Client: My target is a bacterial HPr family phosphocarrier protein: MSKIEKDIVVMNKKGLHARPAVLFVQMADKFDVAVTIAKGEEQINGKSIMALLMLGAQYKTPLRVTIDGEDAQRAADAIEEFFAKQEEDLTP

My starting design is a 70-residue minibinder: SGGETPAEARERKLRIIRPVAREAVEAVKEIRRSGSDQAILRALEAVLRLVPENYPEVEDEVKRLMAEDD

Modelled complex:
Amino acid sequence: MSKIEKDIVVMNKKGLHARPAVLFVQMADKFDVAVTIAKGEEQINGKSIMALLMLGAQYKTPLRVTIDGEDAQRAADAIEEFFAKQEEDLTP
Amino acid sequence: SGGETPAEARERKLRIIRPVAREAVEAVKEIRRSGSDQAILRALEAVLRLVPENYPEVEDEVKRLMAEDD
Repeated sequence: MSKIEKDIVVMNKKGLHARPAVLFVQMADKFDVAVTIAKGEEQINGKSIMALLMLGAQYKTPLRVTIDGEDAQRAADAIEEFFAKQEEDLTP
Repeated sequence: SGGETPAEARERKLRIIRPVAREAVEAVKEIRRSGSDQAILRALEAVLRLVPENYPEVEDEVKRLMAEDD
């Protein structure tokens, strides 16, 4: 069991809107981890679509992501890759 | 900031959720036209049910957006 913290920047020029938020949660749910995402002082459950949408993370928004669980490194790698992609590169 | 009041927080959240709802409606309509991505469609439709449950202030806007012809 491990805990990983990553500083990530949203590189999707359209930001973390409805479609990427859905895709993010679908990807994150594959890992047995807890995911916490912080934008400034706001901290949310990264496996909640509604919480992600309300975070309002736009292009180039810095986020601090905390991943805690059995598969934390694999989840962290997938999460980092997700946030590096543009909208057209995001697939189910 | 001497602290955001509950009313100010509510208004800020409404400013966030309105464009989110609009974008989700547009995505649903596009997927319905193309006939693909059915799992994403179902998830976005679930989001559109959750939005008015959490933010009743936008219910009429969501209904109007869903009813508009493209």

What does the site look like?

Consultant: It is a largely hydrophobic helical surface, including target A18, V22, L23, I49, M50, L53 and M54, bordered by target H17 in a loop and E42 in a strand. Residues I don't assign to the target belong to the binder.

From binder helix 1, K13, I16 and I17 lie against target M54, with I17 also reaching target M50. V20 meets target L53, E23 meets target H17, and R12 forms a salt bridge with target E42. From helix 2, I40, A43, L44 and V47 touch target L23, V22, A18 and L53, respectively. Y55, in a loop, covers both methionines. All structures and outcomes here are computed, and none has been measured in the lab.

Client: The starting design is our reference until a step improves on it. What do E23->Y, A43->F and V51->F do?

Consultant: They are expected to reduce affinity. The binder changes pose, and F43 sits on target I49 and L53, whereas alanine met target V22. Position 23 loses target H17, and position 51 its faint contact with target M50. The added bulk may not fit the original arrangement.

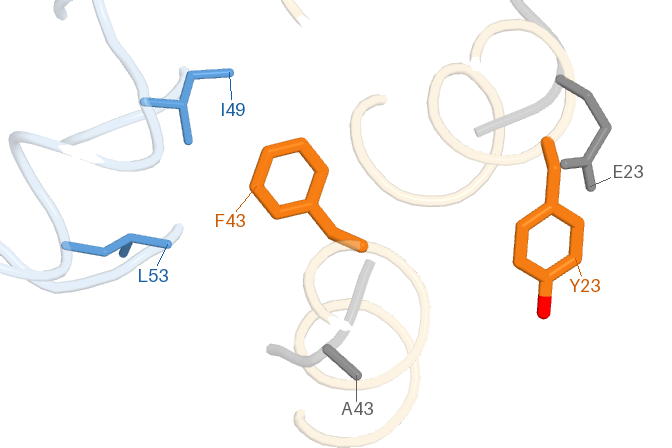
A43->F and E23->Y near target I49 and L53, with the old binder overlaid on the new pose, old side chains gray, new ones orange and target residues blue. The close-ups each come from a single predicted structure, whose polar contacts are dashed; the discussion ignores those that don't recur across predictions.

Client: What about V20->F with L44->Q?

Consultant: Predicted binding is much weaker, with no reliable placement of the binder. A ring may crowd the spot where V20 meets target L53, while glutamine brings a polar group to leucine's nonpolar contact with target A18.

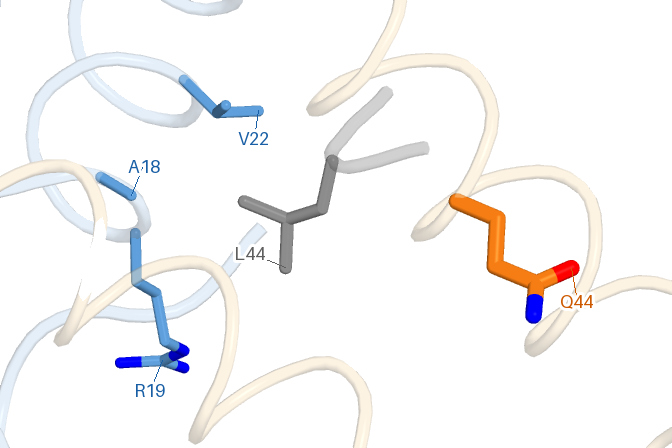
L44->Q overlaid on the earlier pose, near target A18, R19 and V22.

Client: And I17->A with L65->R?

Consultant: This scores far below the reference, and the pose is uncertain. Alanine shortens a side chain that touched target M50 and M54. L65, in helix 3, had no stable target contact, so arginine might act through the binder's fold. The two effects can't be separated here.

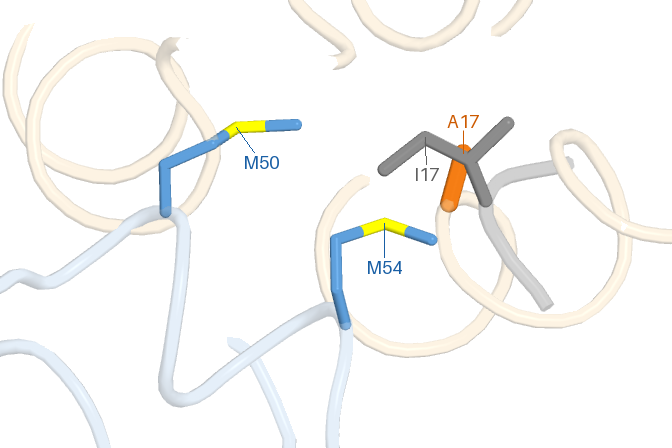
I17->A overlaid on the earlier pose, beside target M50 and M54.

Client: How do V20->I and L50->Y fare?

Consultant: The pair is predicted to be strongly deleterious. V20 rested on target L53, and L50 only grazed target M50. Both side chains grow, so crowding is plausible, but there is no dependable pose to show it.

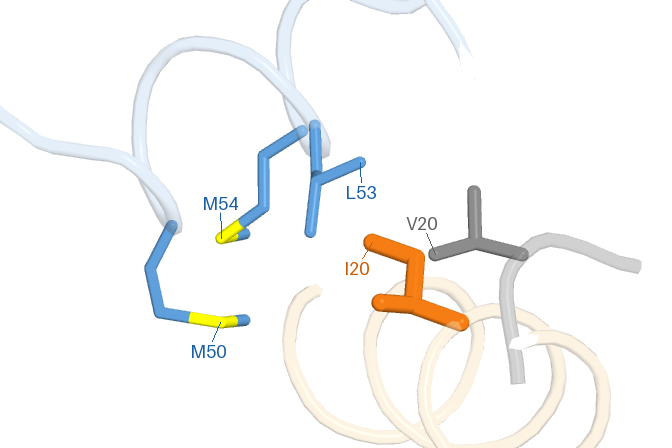
V20->I with target M50, L53 and M54.

Client: What if the swaps are R12->A, K13->D and V47->I?

Consultant: That variant is predicted to bind far more weakly, with no settled pose. Alanine cannot keep the salt bridge to target E42, and aspartate replaces the long lysine on target M54 with a short acid that the same glutamate may repel. Enlarging V47 against target L53 could also contribute.

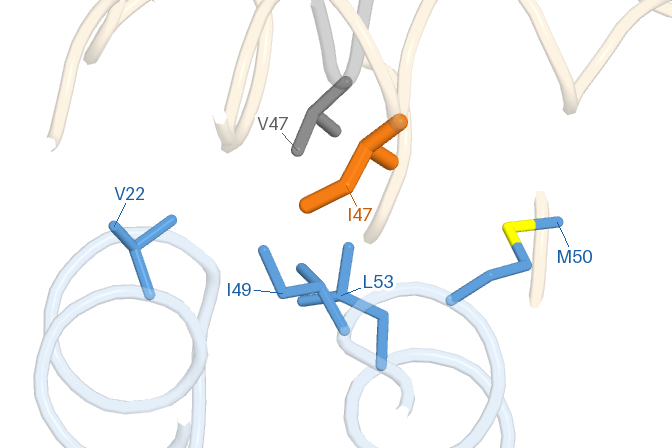
V47->I with target V22, I49, M50 and L53.

Client: What does L50->E do alone?

Consultant: It is expected to enhance affinity, and becomes the reference. Where leucine only brushed target M50, glutamate lies against it, perhaps using its methylene groups while its charge stays in water. Elsewhere on helix 2, I40 and L44 gain target V22, and V47 moves from target L53 to I49, suggesting that the helix seats differently.

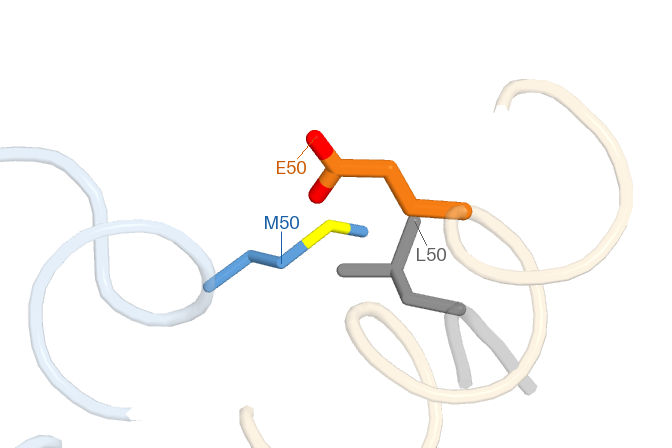
L50->E beside target M50.

Client: From there, what about I40->W, V47->I and Y55->V?

Consultant: Predicted binding is far weaker, and the binder's position is unresolved. I40, on target V22 and L23, and V47, on target I49, both grow, while the ring covering target M50 and M54 is removed. Either crowding or lost coverage could be responsible.

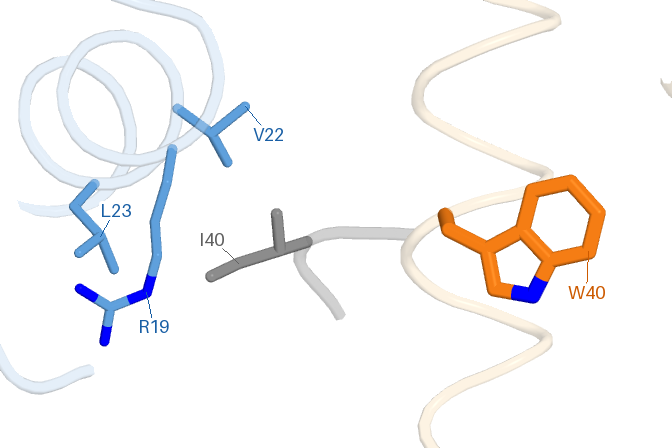
I40->W overlaid on the earlier pose, near target R19, V22 and L23.

Client: And D37->W, I40->Q and Y55->K?

Consultant: They are expected to reduce affinity sharply, leaving no trustworthy pose. Loop residue D37 had no lasting target contact, but I40 and Y55 both covered hydrophobic patches, which probably suit an amide and a charge less well.

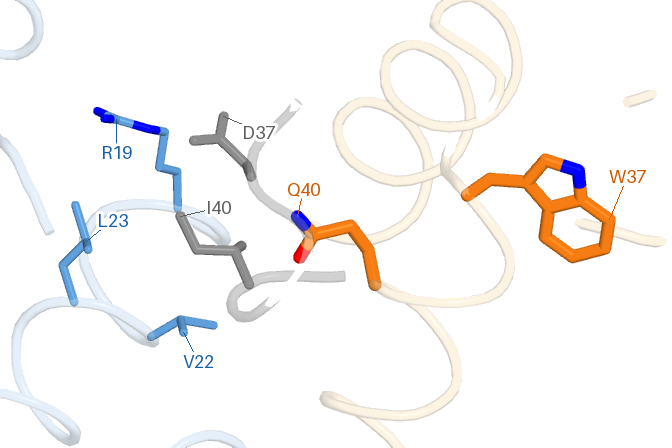
I40->Q and D37->W overlaid on the earlier pose, near target R19, V22 and L23.

Client: Suppose Y55->K comes with S1->K instead?

Consultant: That also scores far below the reference, without a clear pose. S1 merely skimmed target E41, so losing the tyrosine is the likelier cause. Aromatic rings pack well against methionine, and every variant replacing this one fares badly, though none changes it alone.

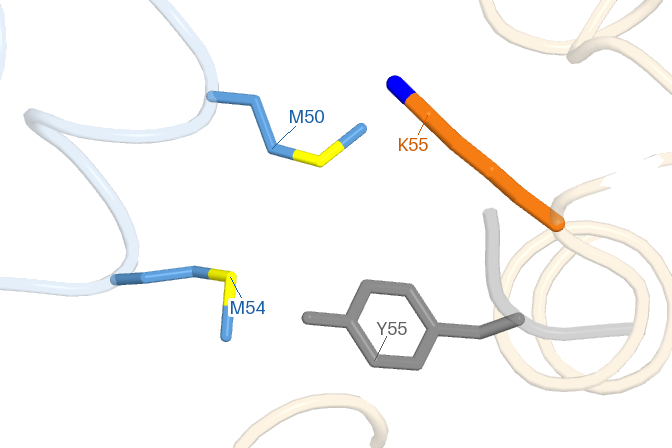
Y55->K overlaid on the earlier pose, beside target M50 and M54.

Client: What happens with K13->R, D37->E and N54->D?

Consultant: The set is predicted to be strongly deleterious, and no convincing complex emerges. K13 lay on target M54, N54 hardly reached target M50, and D37 had no regular partner. Those contacts don't explain so large a loss from such similar side chains.

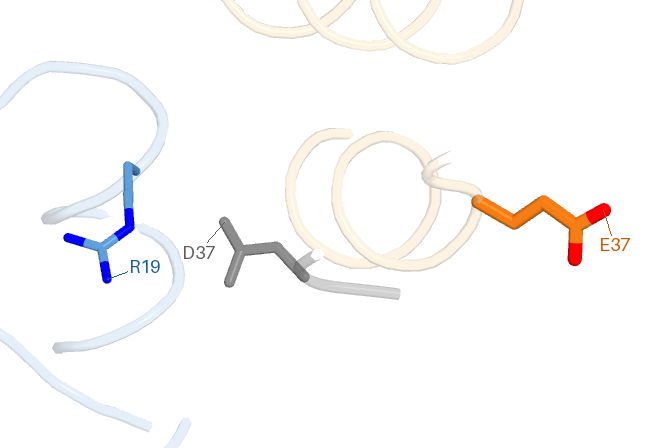
D37->E overlaid on the earlier pose, near target R19.

Client: And V20->A by itself?

Consultant: It is predicted to bind more weakly. Valine sat against target L53, which alanine scarcely reaches. This single swap suggests that valine's two methyl groups supply useful hydrophobic packing.

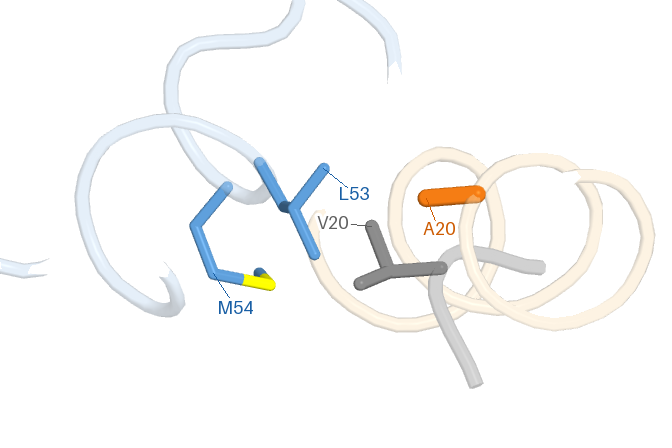
V20->A with target L53 and M54.

Client: How about I40->P?

Consultant: Predicted binding is much weaker, with the pose in doubt. Proline removes the side chain that covered target V22 and L23, and it lacks a backbone amide hydrogen, so it may also distort helix 2.

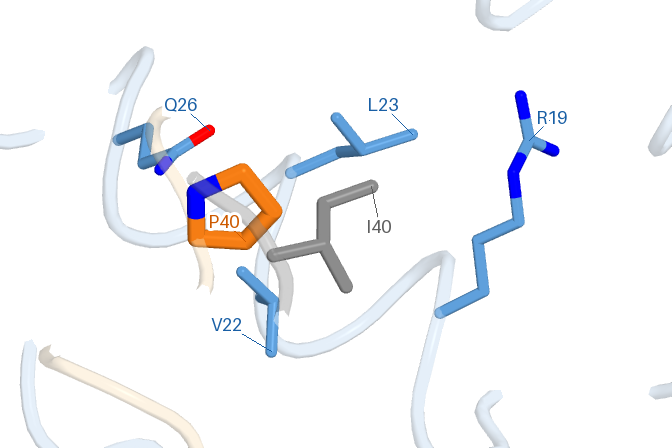
I40->P with target R19, V22, L23 and Q26.

Client: What comes of E23->K, D37->N and E50->D?

Consultant: This step scores far below the reference and yields no firm pose. In the reference, E23 touches target H17 and A18 and hydrogen-bonds to the latter's backbone. Lysine cannot accept such a bond, and the shorter D50 may lose target M50. The part played by N37 is unclear.

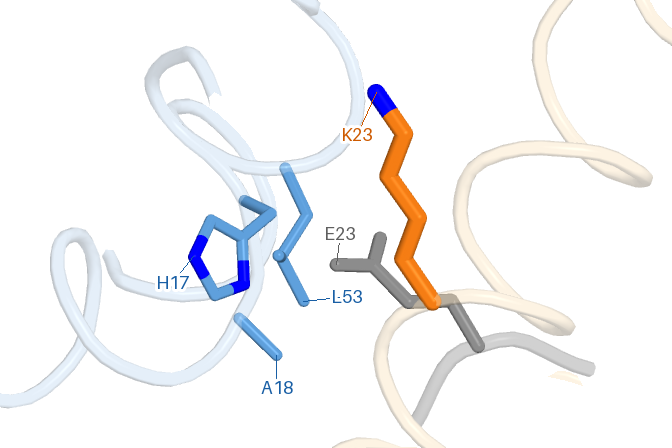
E23->K with target H17, A18 and L53.

Client: And K13->R with L44->W?

Consultant: Together they are expected to reduce affinity. R13 keeps the contact with target M54, and W44 adds target R19 to leucine's partners, target A18 and V22. However, I40 and A43 both lose target V22, with I40 picking up target P92. The large indole may push its neighbours off their patch.

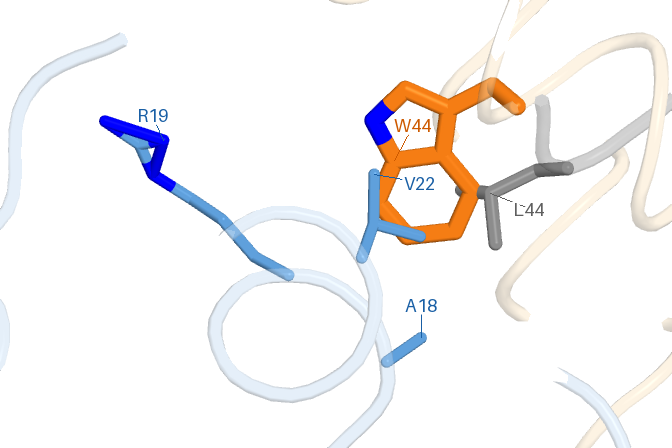
L44->W with target A18, R19 and V22.

Client: What about I40->E and E50->W?

Consultant: The variant is predicted to bind much more weakly and can't be placed reliably. A charge replaces isoleucine at hydrophobic target V22 and L23, and a bulky ring replaces glutamate at target M50. Either could be costly.

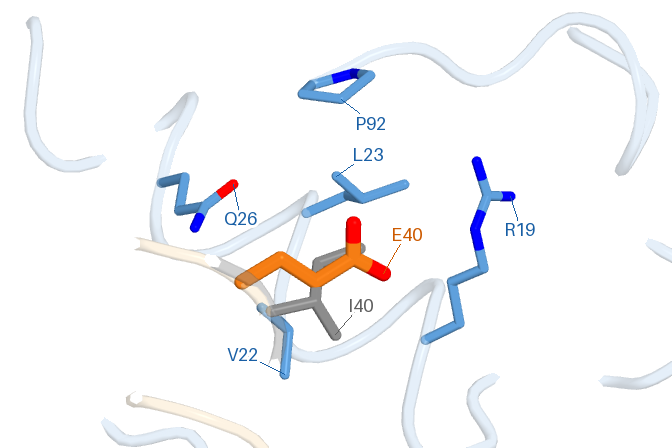
I40->E with target R19, V22, L23, Q26 and P92.

Client: How do I16->R, L44->A and N54->R compare?

Consultant: They score far below the reference, with no well-defined pose. Alanine probably gives up leucine's packing on target A18 and V22, while arginines arrive where I16 met target M54 and N54 grazed target M50. This step can't apportion the loss.

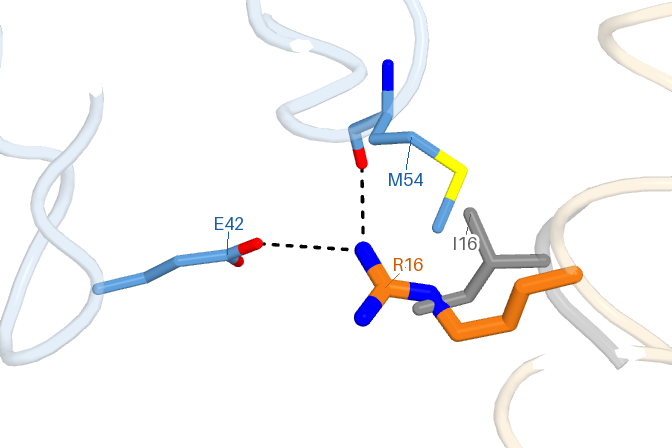
I16->R with target E42 and M54.

Client: And A9->R with I16->R?

Consultant: That pair is predicted to be beneficial, and both swaps enter the reference. R16 retains isoleucine's contact with target M54 and adds hydrogen bonds to the backbone of target L53 and M54. K13 gains a salt bridge to target E42, although V51 loses target M50.

Position 9 has no persistent contact before or after, so R16 is the likelier contributor, with a stem that packs and a tip that can donate to carbonyls. The previous loss therefore probably involved A44 or R54.

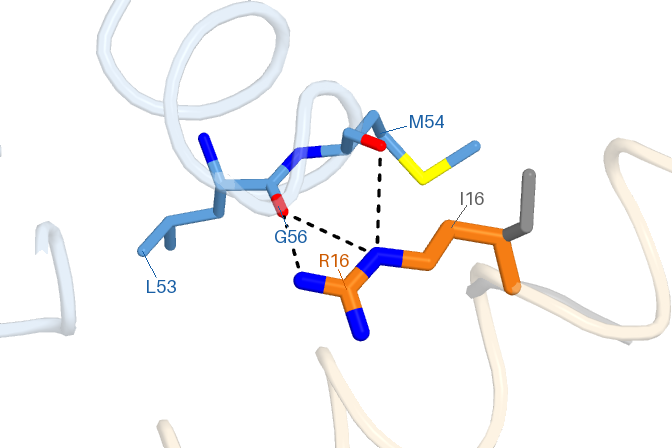
I16->R with target L53, M54 and G56.

Client: What do G2->P, I17->A and A39->S do?

Consultant: Predicted binding is stronger, so all three join the reference. A17 still meets target M54, P2 lightly touches target E41, and S39 grazes target Q26 as alanine did. V51 regains target M50. These small shifts don't identify a cause, but I17->A is tolerated here, so its earlier result may reflect L65->R or the different background.

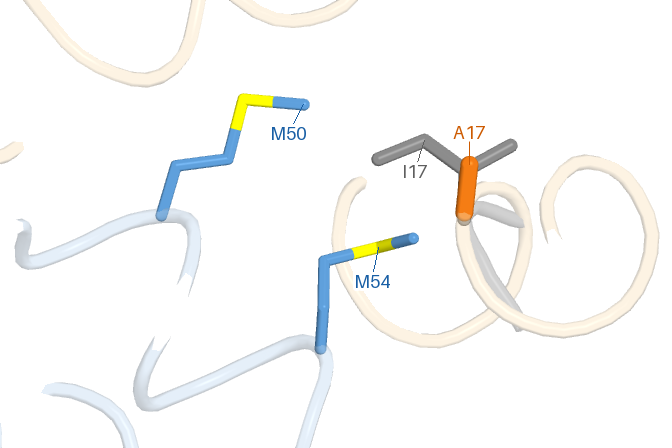
I17->A with target M50 and M54.

Client: And E23->D, D37->V and A43->I?

Consultant: They are expected to reduce affinity greatly, and the pose becomes uncertain. Aspartate may be too short for glutamate's hydrogen bond to target A18, and isoleucine may crowd target V22, where alanine fitted. Valine also removes an acid that just reached target R19.

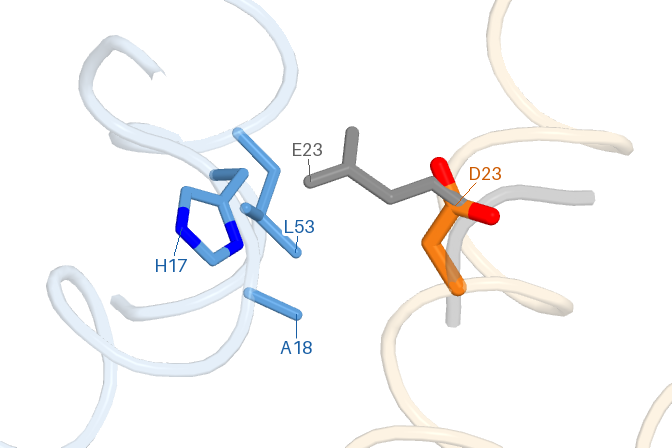
E23->D with target H17, A18 and L53.

Client: Which design is best overall?

Consultant: The one carrying G2->P, A9->R, I16->R, I17->A, A39->S and L50->E, which is predicted to bind far more tightly than the start, with a confidently modelled interface: SPGETPAERRERKLRRARPVAREAVEAVKEIRRSGSDQSILRALEAVLREVPENYPEVEDEVKRLMAEDD

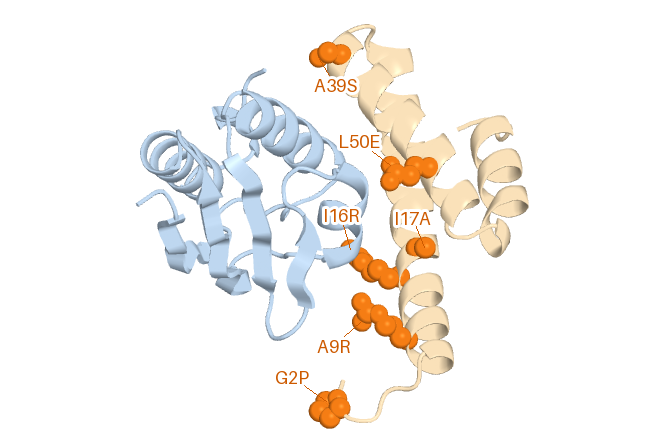
The final complex, with the target pale blue, the binder pale orange and side chains that differ from the start as orange spheres.

Client: So what does this target want from a binder?

Consultant: The predictions favor closely fitted hydrophobic side chains: V20 on target L53 and M54, I40, A43 and L44 around target V22, V47 on target I49, and aromatic Y55 across target M50 and M54.

Around these, they favor long polar side chains. R12 and K13 pair with target E42, R16 and E23 hydrogen-bond to the target backbone, and E50 lies along target M50. Only L50->E has its predicted benefit isolated by a single swap.

They argue against alanine at binder position 20 and proline at 40. With less certainty, because the swaps came in groups, they also disfavor enlarging V20, A43, L44 or V47, making I40 or L44 polar, and replacing E23 or Y55.